Side-chain swaps in a nanobody designed against CseB

The target is the transcriptional regulatory protein CseB, with this sequence: MAEHTHVLFVEDDDVIREATQLALERDGFEVTAMPDGLSGLEAFRTNRPDIALLDVMVPGLDGVSLCRRIRDESTVPVIMLSARADSIDVVLGLEAGADDYVTKPFDGAVLVARIRAVLRRFGHASGPGSAAPAAEQDQSPDGGVLSFGDLEIDTEGMEVRRGGEPVALTPTEMRLLLEFSSAPGTVLSRDKLLERVWDYGWGGDTRVVDVHVQRLRTKVGQDRIETVRGFGYKLKA

The binder is a nanobody, and it starts out as: QLQLVESGGGLVQAGGSMRLSCAASRNISSFNVGWHRQAPGKQRELVAKIEGGSINYADSVKGRFTISRDNTKNTVYLQMNSLKVEDTAVYYCAAYFSWANLDYWGQGTQVTVSS

Predicted structure:
């Protein structure tokens, strides 16, 4: 049976909330739309979504605080909706654990593309109904486990351990780590990482990369990913 | 329901300046905004818009007009400099969300540029 992606959408403007819900439903999403942060949190806990879209400025519990609360309990993807790209709230939302952001007023095609980019499966799946089951194609005995010191990355199981302990990564953090681990010692530019991890075109907001690299460093080790000033980042071999 | 009320129009000499304001009845931060104008006997035309992160102007006003918005006051502005007689029109404020076919218009304010 086809799987319906469940979106939690938190927006206080009743006209925008209703219109966006209907438009997302036309695109095949199941939508729970809430007018404030506290009802958004309750909805998250009652029926866990596949992704949350959080307006920064909502009554009660604001969108950044809501993102932080969701991260206390899960790695469910989060996209922040911000009135201004140059706002400190974008950086605060990304630091709170958001996977990406979209500026308001948002273009529907852009929003849907960002949702799909964040939710895309690793490996061969890139659209509805694509890709053969991975189990039928995986004949390698012990392939897909990478080691970097005490960091272990199971690329087939999508699991990461540090010193033997599991490390909980968001899908975007995992995708970022896999990009680095596929080319250890190679400098990856911010624009390349934006394209490969976030599916951005050229000229996207490189702050998304910088914040995620710092979040990843906190989880996998501060000295594993090196900043190469003026060029990008690399995973130390 | 969103209501838009334009103000600041009137009579101005060619070469002069004028600032139009558009007060919204509620928060418009989630809407794209724009100014349109309709000269006598002509079709309404786009003057300027803020859509997403982009600002666009009609060619006839580039370099002379500046659109801006102040979300804390729920107000949209059109600063018009170096006015020409051909800028004479009724100016309409718009707020819209095209993805859902929502658009709201003000009643308009007359701008008359005399030689």
């Amino acid at each position: 049976m086809a799987e319906h992606t469940h979106v939690l959408f938190v927006e206080d403007d009743d006209v925008i909330r209703e219109a966006t819900q209907l438009a997302l439903e036309r695109d095949g999403f199941e939508v729970t739309a809430m007018p404030d942060g506290l009802s958004g949190l309750e909805a998250f806990r009652t029926n866990r979504p596949d992704i949350a879209l959080l307006d920064v400025m909502v009554p009660g519990l604001d969108g950044v605080s809501l993102c932080r609360r969701i991260r206390d309990e899960s790695t469910v993807p989060v996209i922040m909706l911000s009135a201004r790209a140059d706002s400190i709230d974008v950086v605060l939302g990304l630091e709170a654990g958001a996977d990406d952001y979209v500026t308001k007023p948002f273009d529907g095609a852009v929003l849907v593309a960002r949702i799909r980019a964040v939710l895309r499966r690793f490996g061969h799946a890139s659209g509805p109904g694509s890709a053969a089951p991975a189990a039928e194609q995986d004949q390698s005995p012990d392939g897909g486990v990478l080691s970097f010191g005490d960091l272990e990355i199971d690329t087939e199981g999508m699991e990461v351990r540090r010193g033997g302990e599991p490390v909980a990564l968001t899908p975007t953090e995992m995708r970022l780590l896999l990009e680095f681990s596929s080319a250890p010692g190679t400098v990856l530019s911010r624009d390349k990482l934006l394209e490969r991890v976030w599916d951005y075109g050229w000229g996207g907001d490189t702050r998304v990369v910088d914040v995620h690299v710092q979040r990843l460093r906190t989880k996998v080790g501060q000295d594993r990913i090196e900043t190469v000033r003026g060029f990008g980042y690399k995973l130390k071999a | 329901q969103l209501q838009l009320v334009e103000s600041g129009g009137g009579l101005v000499q060619a070469g002069g300046s004028m600032r139009l304001s558009c007060a919204a009845s509620r928060n418009i931060s989630s809407f794209n905004v724009g100014w349109h104008r309709q000269a006598p006997g002509k079709q309404r035309e786009l003057v300027a818009k803020i859509e997403g992160g982009s600002i666009n102007y009609a060619d006839s006003v580039k370099g002379r007009f500046t659109i801006s918005r102040d979300n804390t006051k729920n107000t949209v502005y059109l600063q018009m400099n170096s006015l020409k007689v051909e800028d004479t029109a009724v100016y309409y404020c718009a707020a819209y969300f095209s993805w859902a076919n929502l658009d709201y218009w003000g009643q308009g304010t007359q701008v008359t540029v005399s030689s």

Both chains are numbered sequentially as shown, without a standard antibody scheme. All structures and binding effects here are model predictions, and experiments might tell a different story.

Let's look at the site. CseB offers a helical stretch running from D14 to D27, with V15, I16, A19, T20, A23 and L24 forming a mostly nonpolar surface. At one end is an acidic cluster that includes E11, D13 and D14. Loops contribute A83, K104, P105 and F106, and another helix adds G108, L111 and V112. The nanobody meets this surface with its CDR1 and CDR3 loops. We compare each variant with the current lead, the best design so far, beginning with the starting sequence.

The first variant carries F31→Y in CDR1, and predicted binding is weaker. The binder's F31 rests against I16 of the target, and tyrosine does the same. The swap adds only a hydroxyl to the ring, and the contacts don't explain why that costs anything. We stay with the starting design.

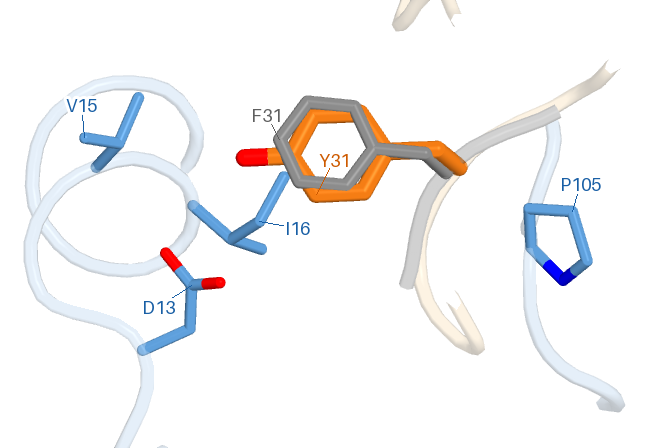
F31→Y is shown with the old side chain in gray, the new one in orange, and target residues D13, V15, I16 and P105 in blue. Dashes in these pictures mark polar contacts in a single prediction; the text follows the consensus of the predictions, so the two can differ.

Next comes R26→Y, also in CDR1, which makes predicted binding much weaker. The binder's arginine forms salt bridges with the target's D13 and D14 and lies against V15. With tyrosine there, the nanobody can't be placed on the target with confidence. A neutral ring cannot replace a positive charge beside these carboxylates, which is the likely reason for the loss.

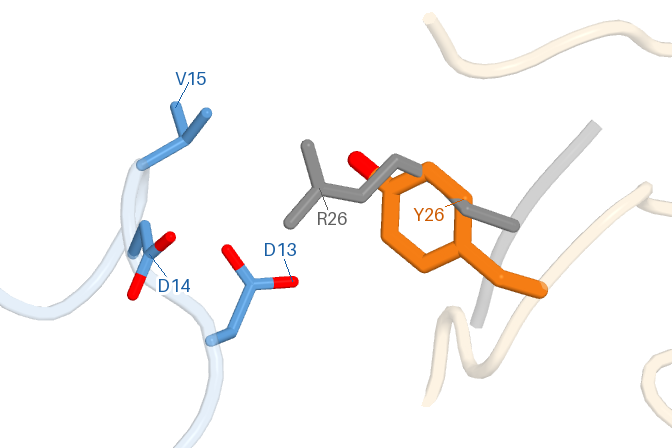
The binder's R26→Y swap is seen beside target residues D13, D14 and V15.

In CDR3, L102→H sharply reduces predicted binding. The leucine only grazes V15 and A19 of the target, yet the histidine variant has no reliable binding position. Perhaps a polar ring is a poor match for that nonpolar patch, or perhaps leucine helps shape the loop. Such light contact doesn't by itself explain so large an effect.

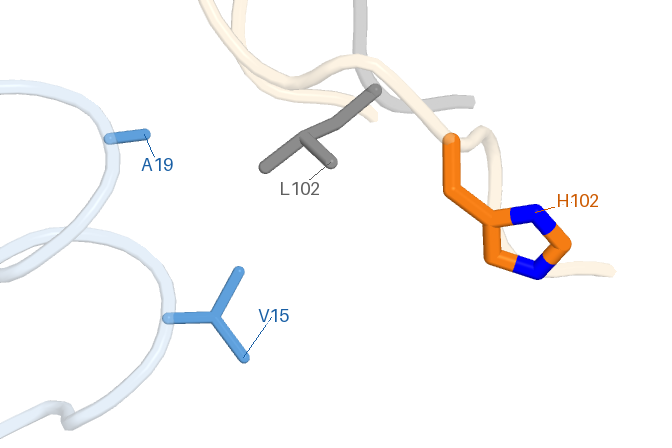
L102→H is drawn with V15 and A19 of the target.

With S29→V in CDR1, predicted binding is stronger. The serine just brushes the target's K104 and P105, whereas valine settles against A83 in a neighboring target loop. A small, branched hydrocarbon is a natural partner for alanine's methyl group, so the gain plausibly comes from this new nonpolar contact. This variant becomes the current lead, and V29 is carried forward.

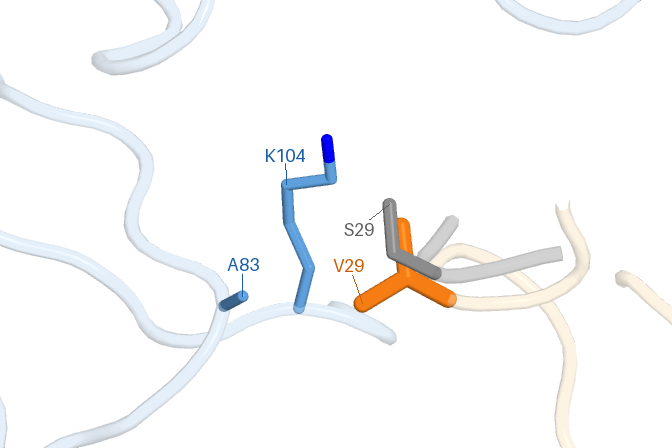
S29→V appears alongside target residues A83 and K104.

On that background, R26→S reduces predicted binding. Serine is short and uncharged, so the salt bridges to the target's D13 and D14 give way to a faint touch on D13. The binder's N27 gains a backbone hydrogen bond to D13, but its S30 loses a hydrogen bond to target K104, and its N32 comes away from target P105. The new bond apparently can't make up for these losses, and arginine stays.

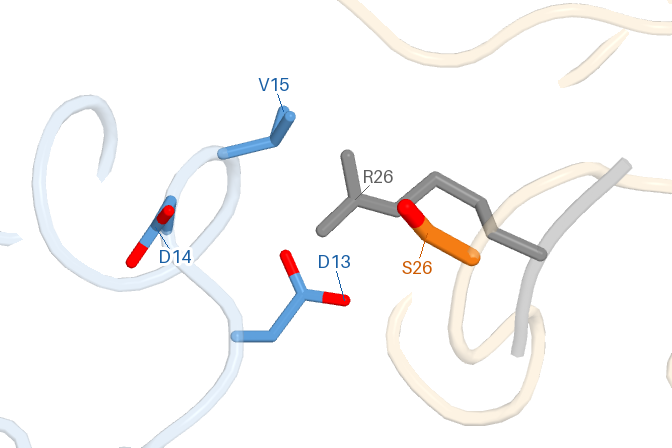
This view shows the binder's R26→S with the target's D13, D14 and V15.

Now take S30→R in CDR1: predicted binding is far weaker. The serine sits against the target's I16 and hydrogen-bonds to K104. Arginine keeps the I16 contact, reaches E11 and D13, and forms salt bridges with E11, D12 and D55. That sounds attractive, but it also puts a positive charge near the target's K104, and the binder's R26 loses its bridge to D14. Repulsion and crowding may outweigh the new pairings, so extra salt bridges alone are a poor guide.

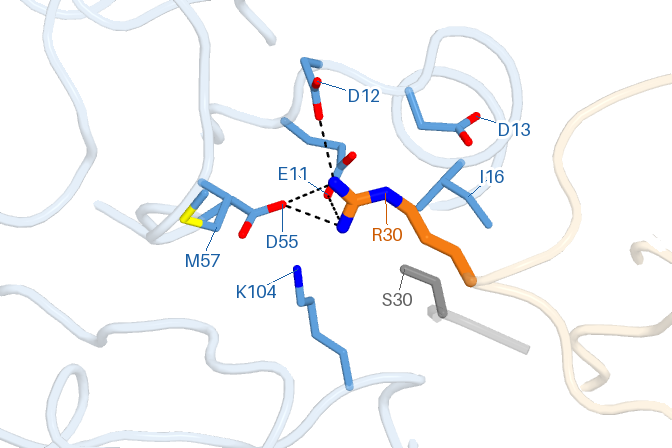
S30→R is surrounded by target residues E11, D12, D13, I16, D55, M57 and K104.

The swap W99→S in CDR3 greatly reduces predicted binding. Tryptophan spans the target's T20, A23 and L24 on one side and F106, G108 and L111 on the other. Serine could cover very little of that surface, and no dependable arrangement of the complex emerges. We can reasonably infer that the broad indole ring anchors the interface.

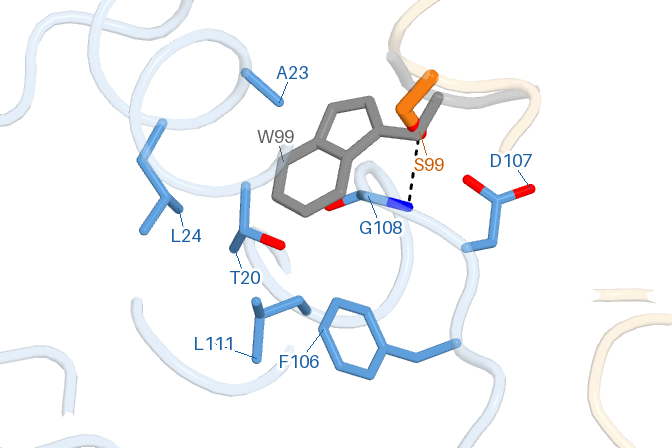
W99→S is shown among the target's T20, A23, L24, F106, D107, G108 and L111.

Back in CDR1, S30→L leaves predicted binding much weaker. Leucine cannot make serine's hydrogen bond to target K104, and although it might seem a good partner for I16, the nanobody's placement becomes uncertain. Leucine and arginine differ in charge but are both much larger than serine, which suggests that space at this position is limited.

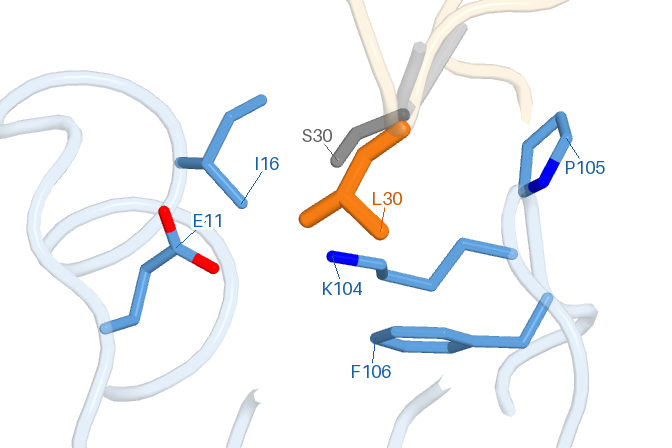
S30→L is pictured with target residues E11, I16, K104, P105 and F106.

For A100→L in CDR3, predicted binding is reduced. Alanine lies against the target's A19, and leucine extends that contact to T20, while the binder's L102 closes in on V15. Over in CDR1, however, the binder's R26 loses its salt bridge to D14. The larger side chain may shift the whole nanobody, gaining contact locally at a cost elsewhere. The current lead still differs from the start only by V29.

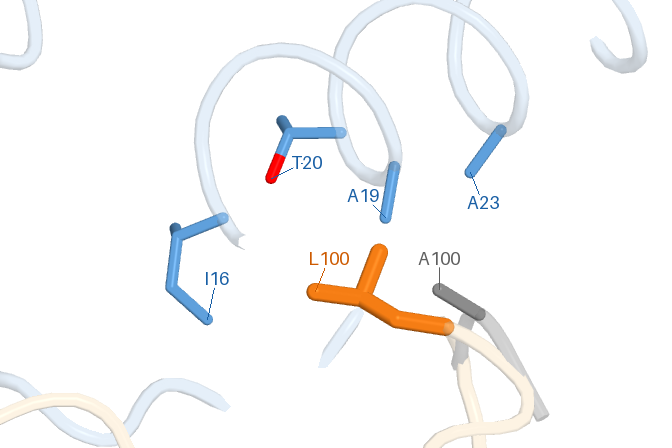
A100→L is seen against I16, A19, T20 and A23 of the target.

With D103→S in CDR3, predicted binding is essentially unchanged. Neither aspartate nor serine makes lasting contact with the target, so this negative charge seems to matter little to the interface. The swap is not carried forward.

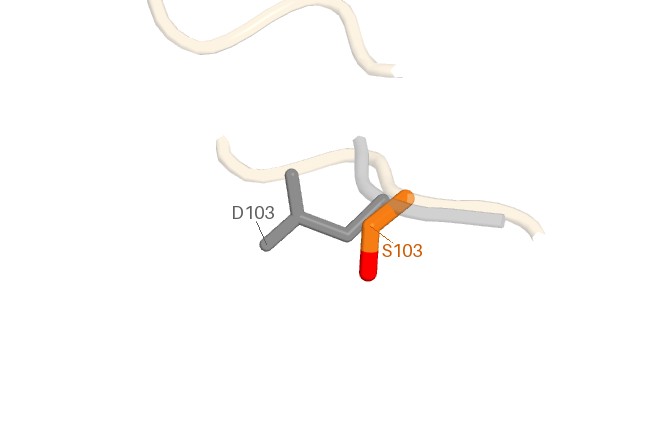
D103→S is shown alone, with no target residue close enough to draw.

Now F31→Y returns, this time alongside V29, and predicted binding is improved. Either ring rests on the target's I16, so the contact changes lie elsewhere. The binder's L102 gains contact with target V15, while its R26 leaves V15 and its S30 loses the hydrogen bond to K104. That trade doesn't obviously explain a gain. Still, the same swap was unfavorable with serine at 29, so V29 may seat the loop in a way that suits tyrosine. The current lead now carries V29 and Y31.

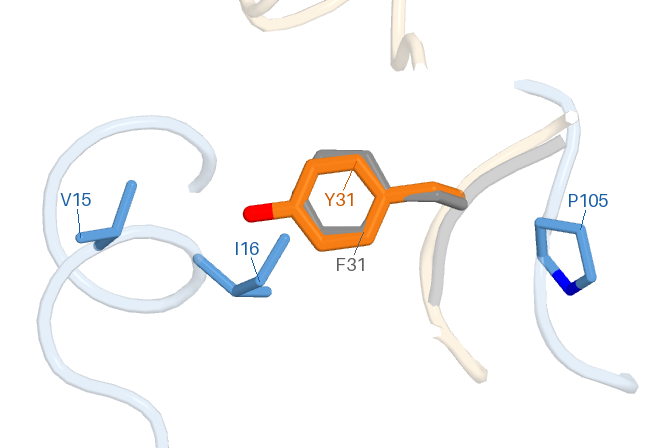
F31→Y is drawn here with target residues V15, I16 and P105.

When R26→Y is made in this lead, predicted binding is greatly reduced. Tyrosine leans on the target's D13, but the salt bridges to D13 and D14 are gone. The binder's L102 also loses hold of V15 and A19, although its F97 picks up A19. Simply touching the acidic patch appears to be no substitute for matching its charge.

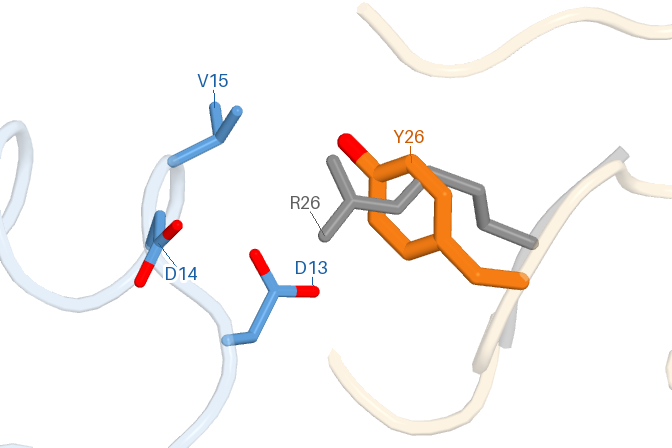
The binder's R26→Y is shown next to D13, D14 and V15 of the target.

Predicted binding is far weaker with N32→V in CDR1. Asparagine lies against the target's P105, and the valine variant yields no trustworthy picture of the complex. A nonpolar residue might look suitable beside proline, so the contact alone doesn't explain this. Valine's branching near the backbone, or the loss of the amide, may disturb the loop.

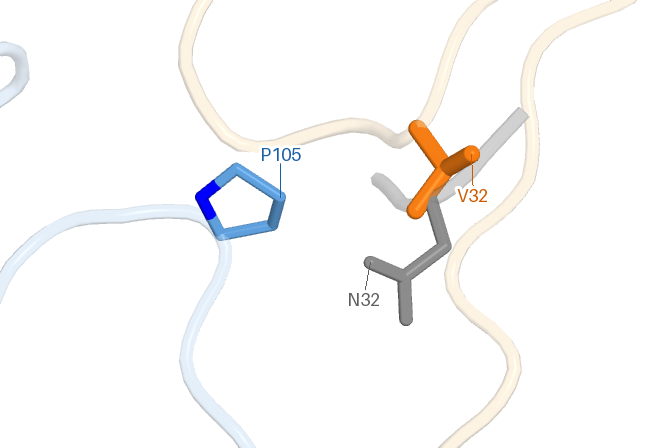
N32→V appears beside the target's P105.

The CDR3 swap A100→V makes predicted binding much weaker. Where alanine sits snugly on target A19, valine only skims the target's A19, A23 and R26, and the binder's L102 loses A19 too. There are gains: the binder's S30 and Y31 hydrogen-bond to K104 and D13 respectively, and its F97 reaches A19. But with both valine and leucine falling short at position 100, the simplest reading is that a close fit to this helix needs a small side chain.

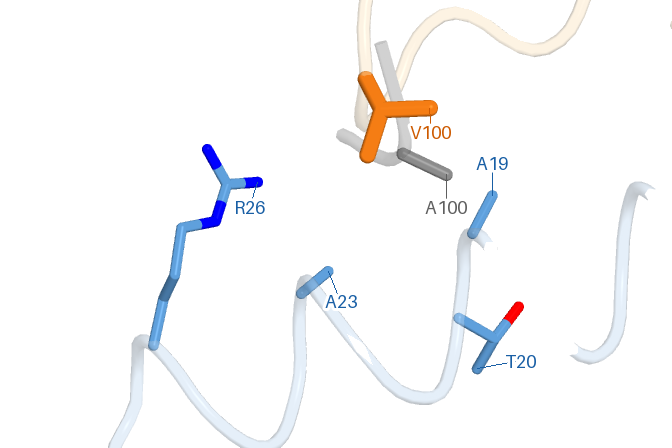
A100→V is pictured with the target's A19, T20, A23 and R26.

One position along, N101→G gives stronger predicted binding. Asparagine makes only glancing contact with the target's R26, and glycine has no persistent contact at all, so direct interactions don't account for the gain. Glycine allows backbone angles that other residues find difficult, and it may let CDR3 settle more comfortably. G101 joins V29 and Y31 in the current lead.

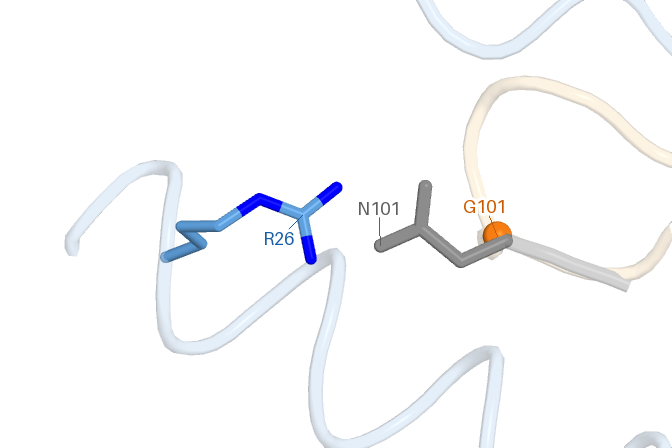
N101→G is shown near R26 of the target.

With G101 in place, the binder's R26→Y swap reduces predicted binding. The salt bridges to target D13 and D14 are replaced by marginal contact with D13 and V15. The penalty is smaller than in the earlier backgrounds, but it points the same way, consistent with a need for positive charge here. Arginine is retained.

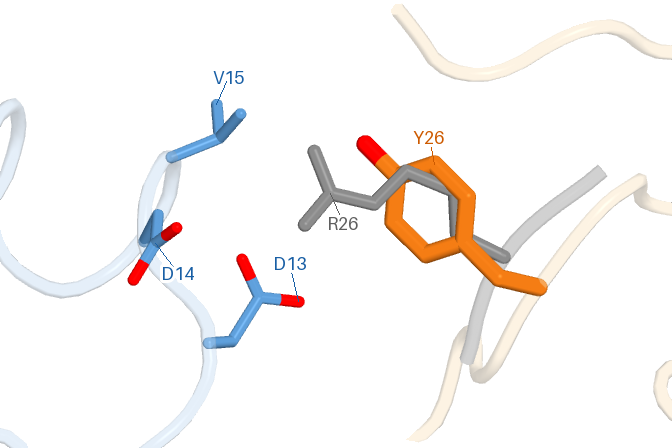
Target residues D13, D14 and V15 are drawn around the binder's R26→Y swap.

The best design overall is therefore S29→V/F31→Y/N101→G. Its predicted binding is much stronger than that of the starting design, and its interface is modelled with confidence. Here is its sequence: QLQLVESGGGLVQAGGSMRLSCAASRNIVSYNVGWHRQAPGKQRELVAKIEGGSINYADSVKGRFTISRDNTKNTVYLQMNSLKVEDTAVYYCAAYFSWAGLDYWGQGTQVTVSS

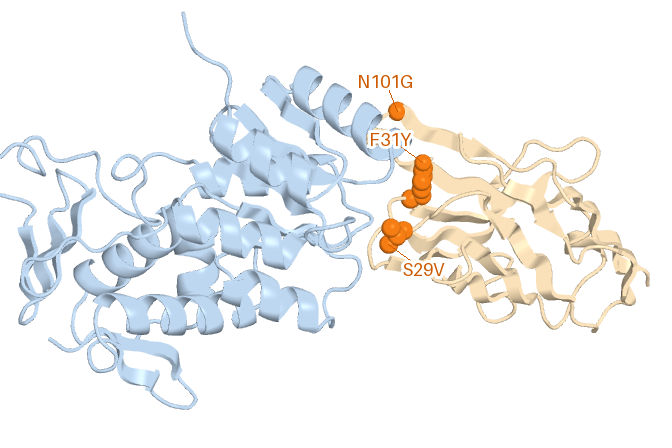
The whole final complex is shown with the target in pale blue, the binder in pale orange, and the S29→V/F31→Y/N101→G positions as orange spheres.

So what does CseB want from a binder? The predictions favor a positive charge at the acidic end of the site and a large aromatic group across its nonpolar surface. The binder's R26 supplies the charge, pairing with target D13 and D14. Its W99 supplies the ring, covering target T20, A23, L24, F106, G108 and L111. In the final model, W99 also hydrogen-bonds to the target's D27 and makes a backbone hydrogen bond with the target's R26.

Around these, the predictions favor closely fitted contacts: the binder's V29 on target A83, its L102 on V15 and A19, and its N32 on P105. Tyrosine is preferred at binder position 31, against I16, once V29 is present. The binder's F97 lies on I16 and F106, though no variant tests it. Small residues are favored at binder positions 30 and 100, and glycine at 101.

The changes to avoid, on these predictions, are removing the binder's charge at 26, shrinking W99, adding bulk at 30 or 100, and putting valine at 32 or histidine at 102. Even a side chain that makes new contacts can weaken predicted binding, so judge each swap by the whole interface and in the sequence that will carry it.